# Editing a minibinder against a Phytomonas isochorismatase-like protein

The target is an isochorismatase-like domain-containing protein from an unclassified Phytomonas, and the sequence used may be just one domain of it. The binding site combines a helical face, a long neighbouring loop with short stretches of strand, and a patch near the C-terminus.

Target sequence: MSRLASHYSKCKTAFLTVDLQLAFMNRISNFSNCVFVSNRMASFHAILPQQTKFIATEQYPKGLGHSVNELIIPQDGYVVEKSKFSCIVPDVAKHITDVDTVTVLGIEGHVCVLQTVSDLLDLKKRVFVLVDGVGSQKEMDLKMALDLMRTWGPNCVLTTSESFILQMIKDASDEEFKKVSKLLRDPHPVPI

Starting minibinder, 63 residues: SEVDKEYAGLSWLQRVALFLARIANRLQGKVPQKDVRKLTRKLFSKIVNMSDEEFDKFRKKFD

Backbone model:
Amino acid sequence: MSRLASHYSKCKTAFLTVDLQLAFMNRISNFSNCVFVSNRMASFHAILPQQTKFIATEQYPKGLGHSVNELIIPQDGYVVEKSKFSCIVPDVAKHITDVDTVTVLGIEGHVCVLQTVSDLLDLKKRVFVLVDGVGSQKEMDLKMALDLMRTWGPNCVLTTSESFILQMIKDASDEEFKKVSKLLRDPHPVPI
Amino acid sequence: SEVDKEYAGLSWLQRVALFLARIANRLQGKVPQKDVRKLTRKLFSKIVNMSDEEFDKFRKKFD
Repeated sequence: MSRLASHYSKCKTAFLTVDLQLAFMNRISNFSNCVFVSNRMASFHAILPQQTKFIATEQYPKGLGHSVNELIIPQDGYVVEKSKFSCIVPDVAKHITDVDTVTVLGIEGHVCVLQTVSDLLDLKKRVFVLVDGVGSQKEMDLKMALDLMRTWGPNCVLTTSESFILQMIKDASDEEFKKVSKLLRDPHPVPI
Repeated sequence: SEVDKEYAGLSWLQRVALFLARIANRLQGKVPQKDVRKLTRKLFSKIVNMSDEEFDKFRKKFD
């Protein structure tokens, strides 16, 4: 019933990185921010490894290339190849059966991200869209996708990676706060 | 050095990502991609707990 993200739930939180692949590197103006926010979440997963999962997807990597080499994937993370726009394919779905909360970031905001969020809400997950890590080739496509998701009710939350992470920690006296504080000091490559 | 200049001005997370990318780029085409990912993922597990000073010392061992 809490409005905020929490790591005290008996269910886990999944961090889902959508399609940060070679073909889009020079086509999306904030692509470096998407990679940066994903790497922030990979580092946060390492801080809370028992409460979180890290999942990255690759859309048709034969044609679009694999995830960029700058993308950090934790040792216990999952990489799932797909052809469906939504990330909710069997190989992703099996990893989130014990998950009640999913963060979503990546590309494109109006295609794979949008359709993934819709499917996650149909699965009764609480979804946090990390807008500082979402991109589209055209700014209007991104704007309209975010505007649409803003209407999807209390279980579809548009927020930033910093806000989400601090919702999970909640207390500056928490032992993990020092590690998180260091992580959050890094500025985004493209000013937000 | 020229390598040190490439890291200059980067945040912690950017320096770590650059290091892992350089390792991956060096190995691409020479070993299977699954082995490259296995190595970089293992290196990240080691690096994530390092201080800034510890990491900068560590990365220089690879150059």

The binder's second helix lay against target Phe36, Asn39, Arg40 and the loop around Asn69 to Ile72. Its third helix ran along that loop, from His66 to Gly77, and reached target Ala46. Each step edited the template, meaning the best design up to that point. All structures and binding effects here are model predictions and should not be taken as experimental findings.

## Gln14 to Phe

The binder carrying Gln14 to Phe was predicted to underperform the template. Gln14, in the second helix, had only grazed target Pro189, whereas the phenylalanine packed against both Pro189 and Phe36. An aromatic ring would seem to suit those partners, so the contacts do not explain the loss. Gln14 stayed.

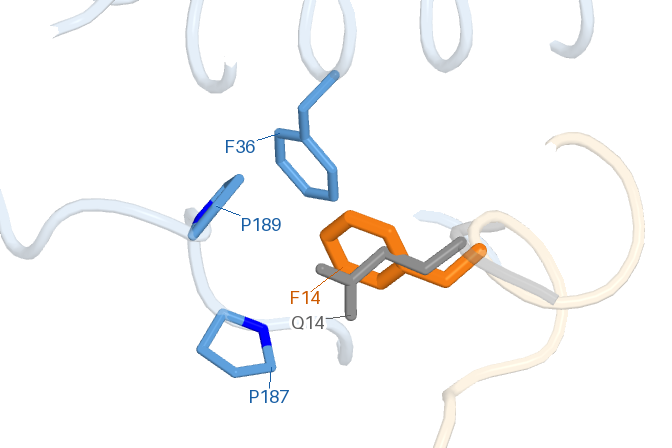
Gln14 to Phe beside target Phe36, Pro187 and Pro189, with the old side chain in gray, the new one in orange and target residues in blue. In every panel, a dashed line is a polar contact in that particular model; some don't hold up in repeat predictions, and the text doesn't count them.

## Lys5 to Ala and Val48 to Ile

Here's what Lys5 to Ala with Val48 to Ile did: it left predicted affinity about the same. Position 5, in the first helix, had no steady target contact with either side chain. In the third helix, isoleucine kept the valine's contact with target Ala46 and also reached Ser43. The extra methyl group seemed to fit, but the pair offered no clear benefit and was not kept.

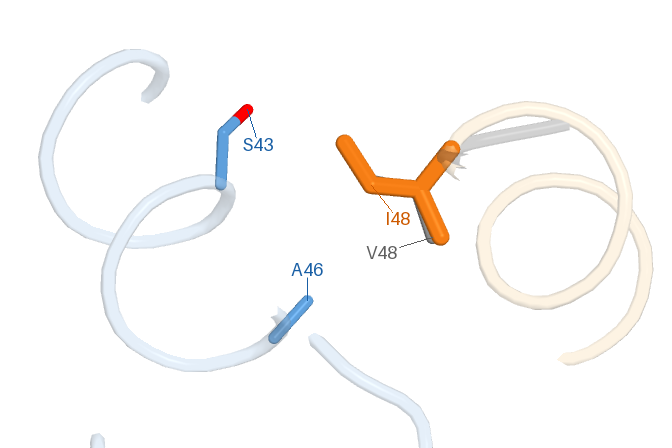
Val48 to Ile near target Ser43 and Ala46.

## Ala17 to Pro

Following Ala17 to Pro, the complex showed improved predicted binding. Ala17, in the second helix, had rested on target Glu70, and the proline ring added Ile72. Elsewhere, binder Leu13 gained target Leu183 and binder Arg37 gained Val79, while binder Leu20 lost Ile72 and binder Phe44 lost Ala42 and Ser43.

Proline often disrupts helices, but here its compact, nonpolar ring may have suited Ile72 and helped reseat the binder. This design became the template.

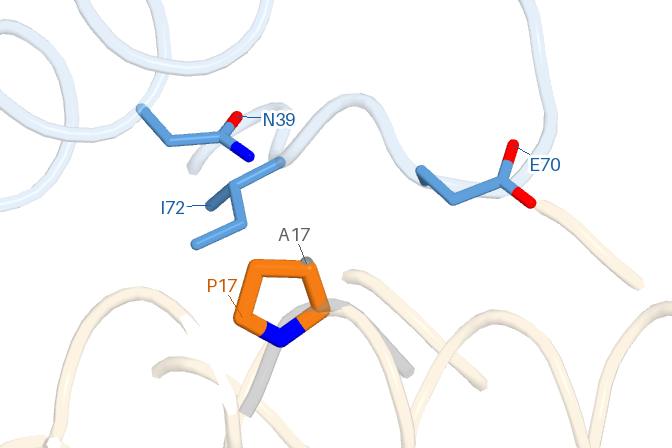
Ala17 to Pro with target Asn39, Glu70 and Ile72.

## Val48 to Pro

With Val48 changed to Pro, the binder was predicted to fall short of the template. Proline still touched target Ala46, and new packing appeared between binder Trp12 and target Leu183 and between binder Ser45 and target Gln75. Since proline cannot donate a backbone hydrogen bond, the cost may have been strain at this end of the third helix. Val48 was retained.

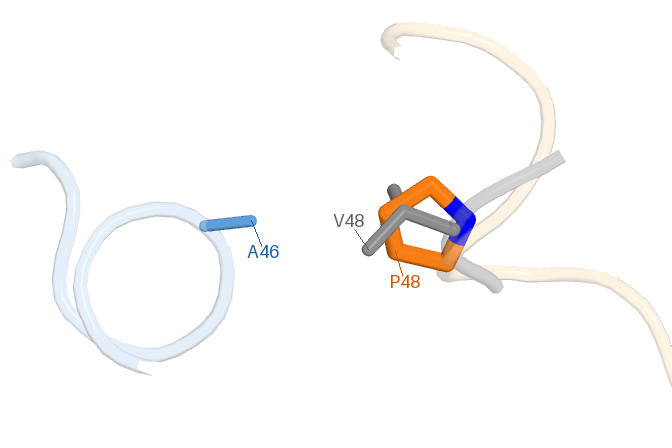
Val48 to Pro next to target Ala46.

## Ala21 to Met

Changing Ala21 to Met lowered predicted affinity. The alanine, in the second helix, sat against target Asn69 and Glu70, and methionine met the same residues without finding a new partner. A long, flexible, nonpolar chain probably had little to gain so close to a polar loop. The edit was dropped.

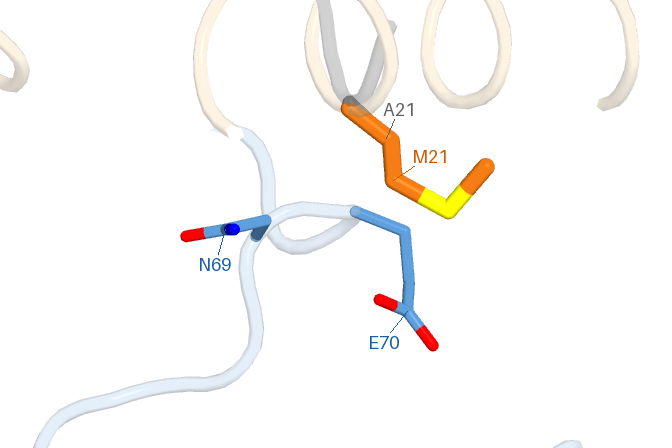
Ala21 to Met against target Asn69 and Glu70.

## Ala21 to Glu

After Ala21 to Glu, modelled binding was impaired. The glutamate also packed on target Asn69 and Glu70, but brought its negative charge close to that of Glu70. Repulsion plausibly contributed, although the loss with uncharged methionine suggested that size mattered too. Ala21 stayed.

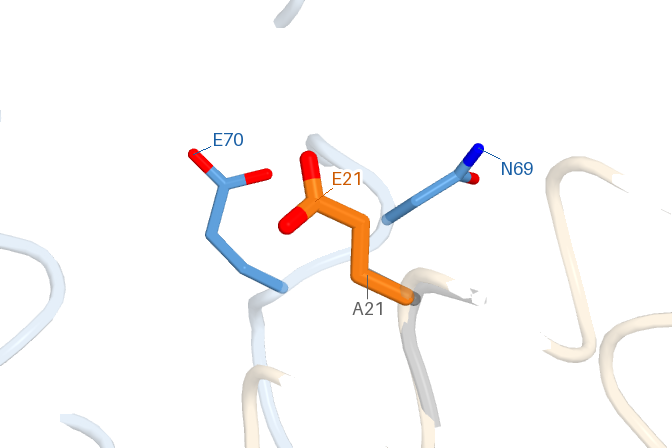
Ala21 to Glu against target Asn69 and Glu70.

## Pro17 to Gln and Val48 to Phe

The binder carrying Pro17 to Gln and Val48 to Phe was predicted to bind far less well than the template. It could not be placed reliably on the target, so there were no new contacts to read. Glutamine removed the ring that had lain on target Glu70 and Ile72, while phenylalanine added considerable bulk where valine had met Ala46. Either or both could have been responsible, and neither was kept.

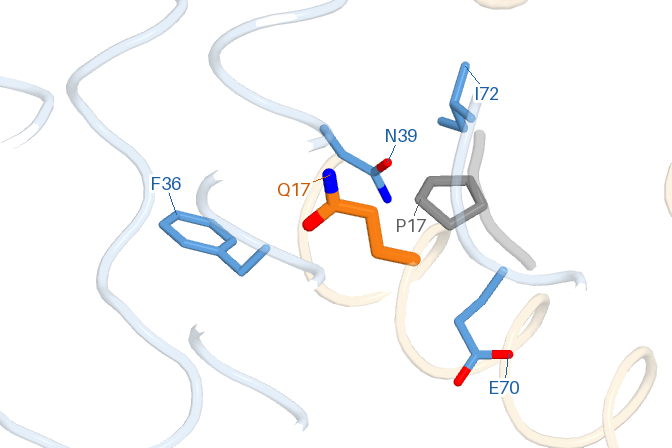
Pro17 to Gln with target Phe36, Asn39, Glu70 and Ile72.

## Arg37 to Ser

Here's the effect of Arg37 to Ser: predicted affinity fell. From the third helix, the arginine had formed a salt bridge with target Glu58 and packed on Ile73 and Val79. Serine made no lasting contact, presumably because it was too short.

The losses spread, too. Binder Gln28 gave up a hydrogen bond to target Asn69, and binder Arg41 lost those to the backbone of Pro74 and Gln75. Arg37 may therefore have steadied the surrounding interface, and it remained in the template.

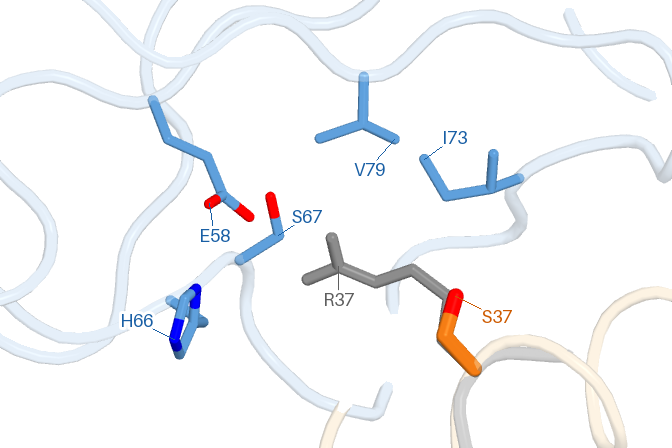
Arg37 to Ser with target Glu58, His66, Ser67, Ile73 and Val79.

## Gln33 to Glu

Following Gln33 to Glu, predicted binding was essentially unchanged. Gln33, in the third helix, had packed on target His66, which the glutamate only brushed. Binder Arg37 also lost its contact with target Val79. Those contacts apparently mattered little, or the new charge offset their loss. The template kept Gln33.

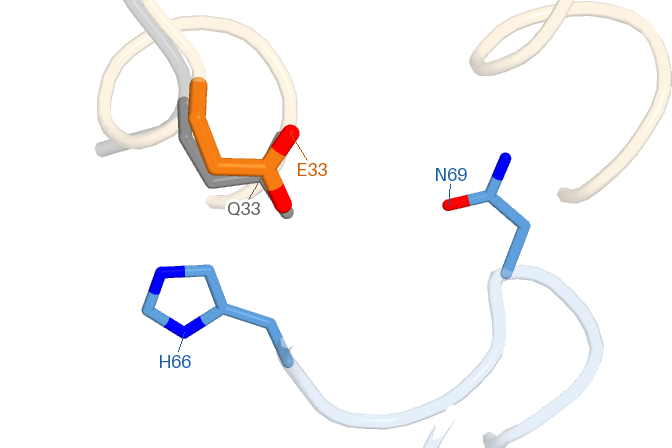
Gln33 to Glu near target His66 and Asn69.

## Arg41 to His

With Arg41 changed to His, the binder fell far below the template in predicted binding, and no dependable bound arrangement emerged. Arg41, in the third helix, had packed along target Ile73, Pro74 and Gln75 while hydrogen bonding to the backbone of Pro74, Gln75 and Gly77.

Arginine's guanidinium group is well suited to donating hydrogen bonds to a cluster of backbone carbonyls. Histidine is shorter and mostly neutral, and probably could not stand in for it. The edit was discarded.

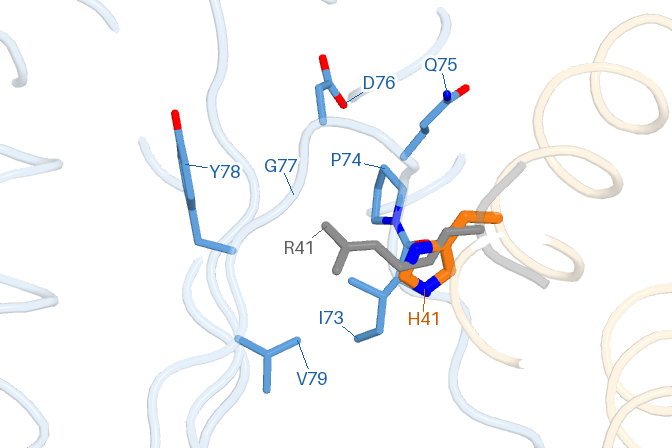
Arg41 to His beside the target stretch from Ile73 to Val79.

## Leu13 to Tyr

Changing Leu13 to Tyr sharply lowered predicted affinity. The leucine, in the second helix, had nestled among target Phe36, Asn39, Arg40 and Leu183. Tyrosine kept only Leu183 and lay against Ser43 and Lys182 instead, while binder Pro17 lost target Glu70. The larger, hydroxyl-tipped ring apparently did not fit the space that leucine filled, so Leu13 stayed.

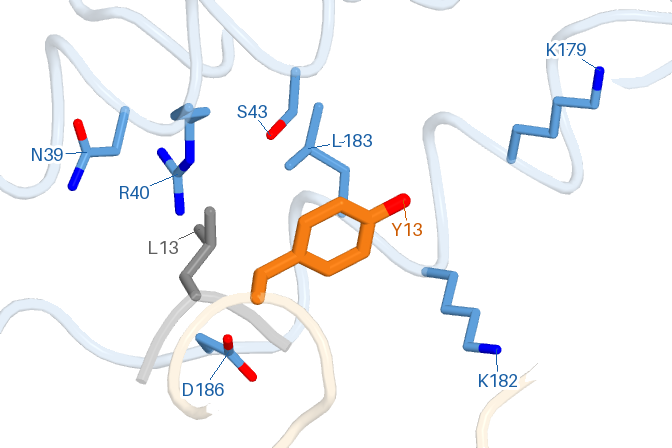
Leu13 to Tyr among target Asn39, Arg40, Ser43, Lys182 and Leu183.

## Ala21 to Ser

After Ala21 to Ser, the complex showed about the same modelled binding. Serine packed on target Asn69 and Glu70 just as alanine had. Taken with the methionine and glutamate results, this suggested that position 21 needed a small side chain and could tolerate a polar one. The template was unchanged.

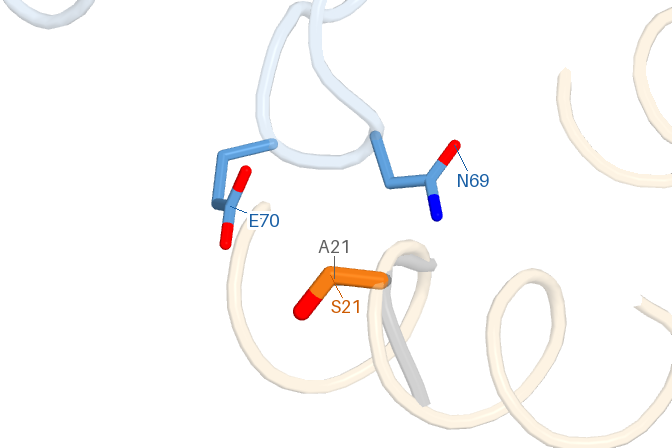
Ala21 to Ser against target Asn69 and Glu70.

## Asn25 to Ala

The binder carrying Asn25 to Ala was expected to bind less well than the template. Asn25, in the second helix, had hydrogen bonded to target Asn69, whereas alanine hardly reached it. A methyl group cannot replace an amide's hydrogen bonding, which was the likeliest reason for the loss. Asn25 was retained.

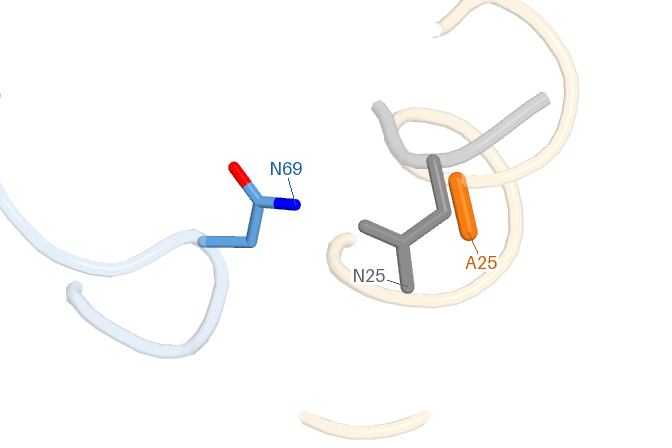
Asn25 to Ala next to target Asn69.

## Arg41 to Asp

Here's what Arg41 to Asp did: it greatly reduced predicted affinity. As with histidine, the binder's placement was too uncertain to give contacts. Aspartate is short and negative, with no side-chain donor for the backbone of target Pro74, Gln75 and Gly77. Both results pointed to a need for arginine's reach and hydrogen bonding, and Arg41 stayed.

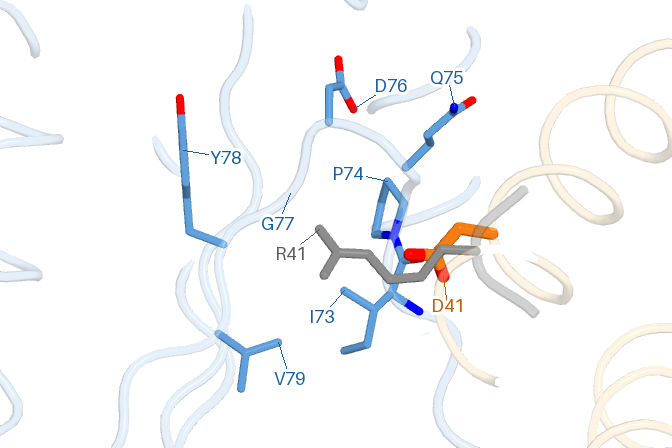
Arg41 to Asp beside the target stretch from Ile73 to Val79.

## Gln33 to Tyr

Following Gln33 to Tyr, predicted binding improved. Like glutamine, tyrosine packed on target His66, but it offered a broad aromatic face to the histidine ring. Binder Arg37 also changed partners, giving up the Glu58 salt bridge and the Val79 contact to hydrogen bond with the backbone of target Ser67, Val68 and Leu71.

The gain could have come from the ring packing, the repositioned arginine or both. Either way, the salt bridge appeared dispensable when Arg37 had other partners. This design became the template.

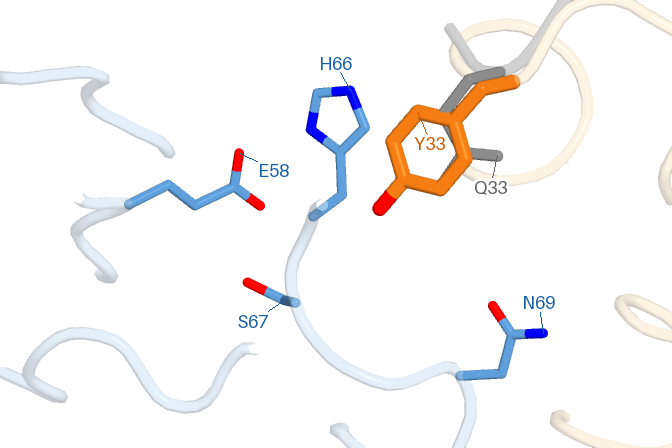
Gln33 to Tyr with target Glu58, His66, Ser67 and Asn69.

## Tyr33 to Phe and Arg41 to Leu

With Tyr33 changed to Phe and Arg41 to Leu, the binder was predicted to do far worse than the template, and its position on the target was unresolved. Phenylalanine kept a ring at the position facing target His66, while leucine removed the donors that had engaged the backbone of Pro74, Gln75 and Gly77. The earlier Arg41 results made leucine the likelier cause, but Tyr33 to Phe was never tested alone. Both edits were dropped.

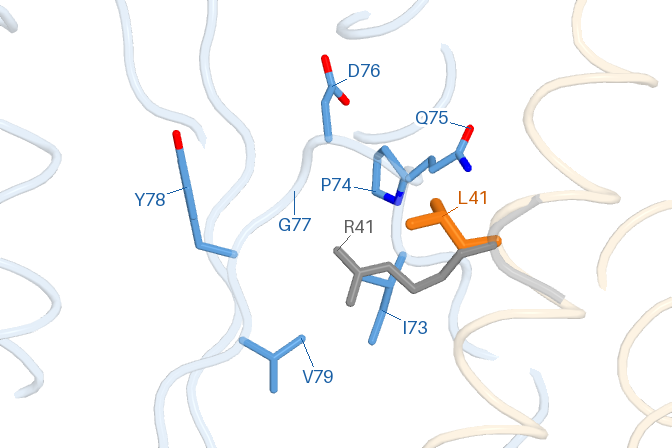
Arg41 to Leu, with the variant laid onto the earlier design's pose, beside target Ile73 to Val79.

## Trp12 to Phe and Val36 to Ala

Changing Trp12 to Phe together with Val36 to Ala raised predicted affinity. Trp12, in the second helix, had packed on target Lys182, and phenylalanine contacted both Lys182 and Leu183. The smaller ring may have settled better against their hydrocarbon portions. Position 36, in the third helix, had no steady target contact before or after, but alanine favors helices and could have helped indirectly. The two effects could not be separated, and both edits were carried forward.

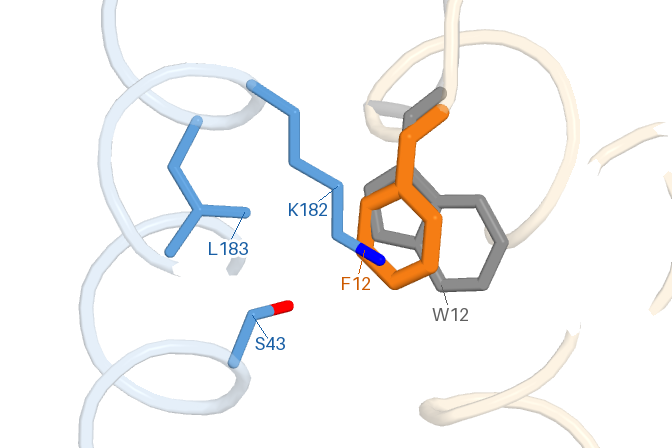
Trp12 to Phe near target Ser43, Lys182 and Leu183.

## The resulting design

The best design overall combined Trp12 to Phe, Ala17 to Pro, Gln33 to Tyr and Val36 to Ala. It was predicted to bind far better than the starting minibinder, with a confidently modelled interface.

Final sequence: SEVDKEYAGLSFLQRVPLFLARIANRLQGKVPYKDARKLTRKLFSKIVNMSDEEFDKFRKKFD

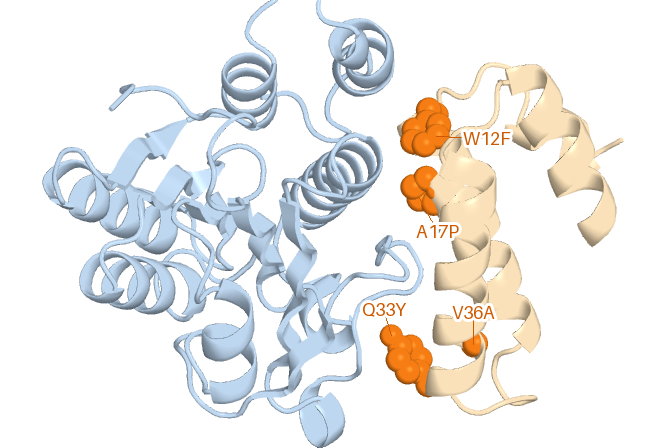
The whole final complex, with the target in pale blue, the binder in pale orange and the side chains that differ from the start as orange spheres.

## What this target wants from a binder

Above all, the predictions favored long hydrogen-bond donors reaching the exposed backbone of the target loop. Binder Arg41 engaged Pro74, Gln75 and Gly77, and every variant without it fared far worse. Binder Arg37 ended up engaging Ser67, Val68 and Leu71, while binder Asn25 supplied a useful hydrogen bond to Asn69.

For packing, they favored leucine at binder position 13 against target Phe36, Asn39, Arg40 and Leu183, proline at 17 against Ile72, and tyrosine at 33 against His66. Position 21 suited alanine or serine, and position 48 suited valine, with isoleucine apparently tolerated. Phe12 and Ala36 were supported only as a pair. Binder Ser11, Phe44 and Ser45 also contacted the target but were never varied.

The predictions argued against replacing either arginine with a shorter residue, removing the Asn25 amide, or putting tyrosine at 13, phenylalanine at 14, proline at 48 or a long side chain at 21, including an acidic one beside target Glu70.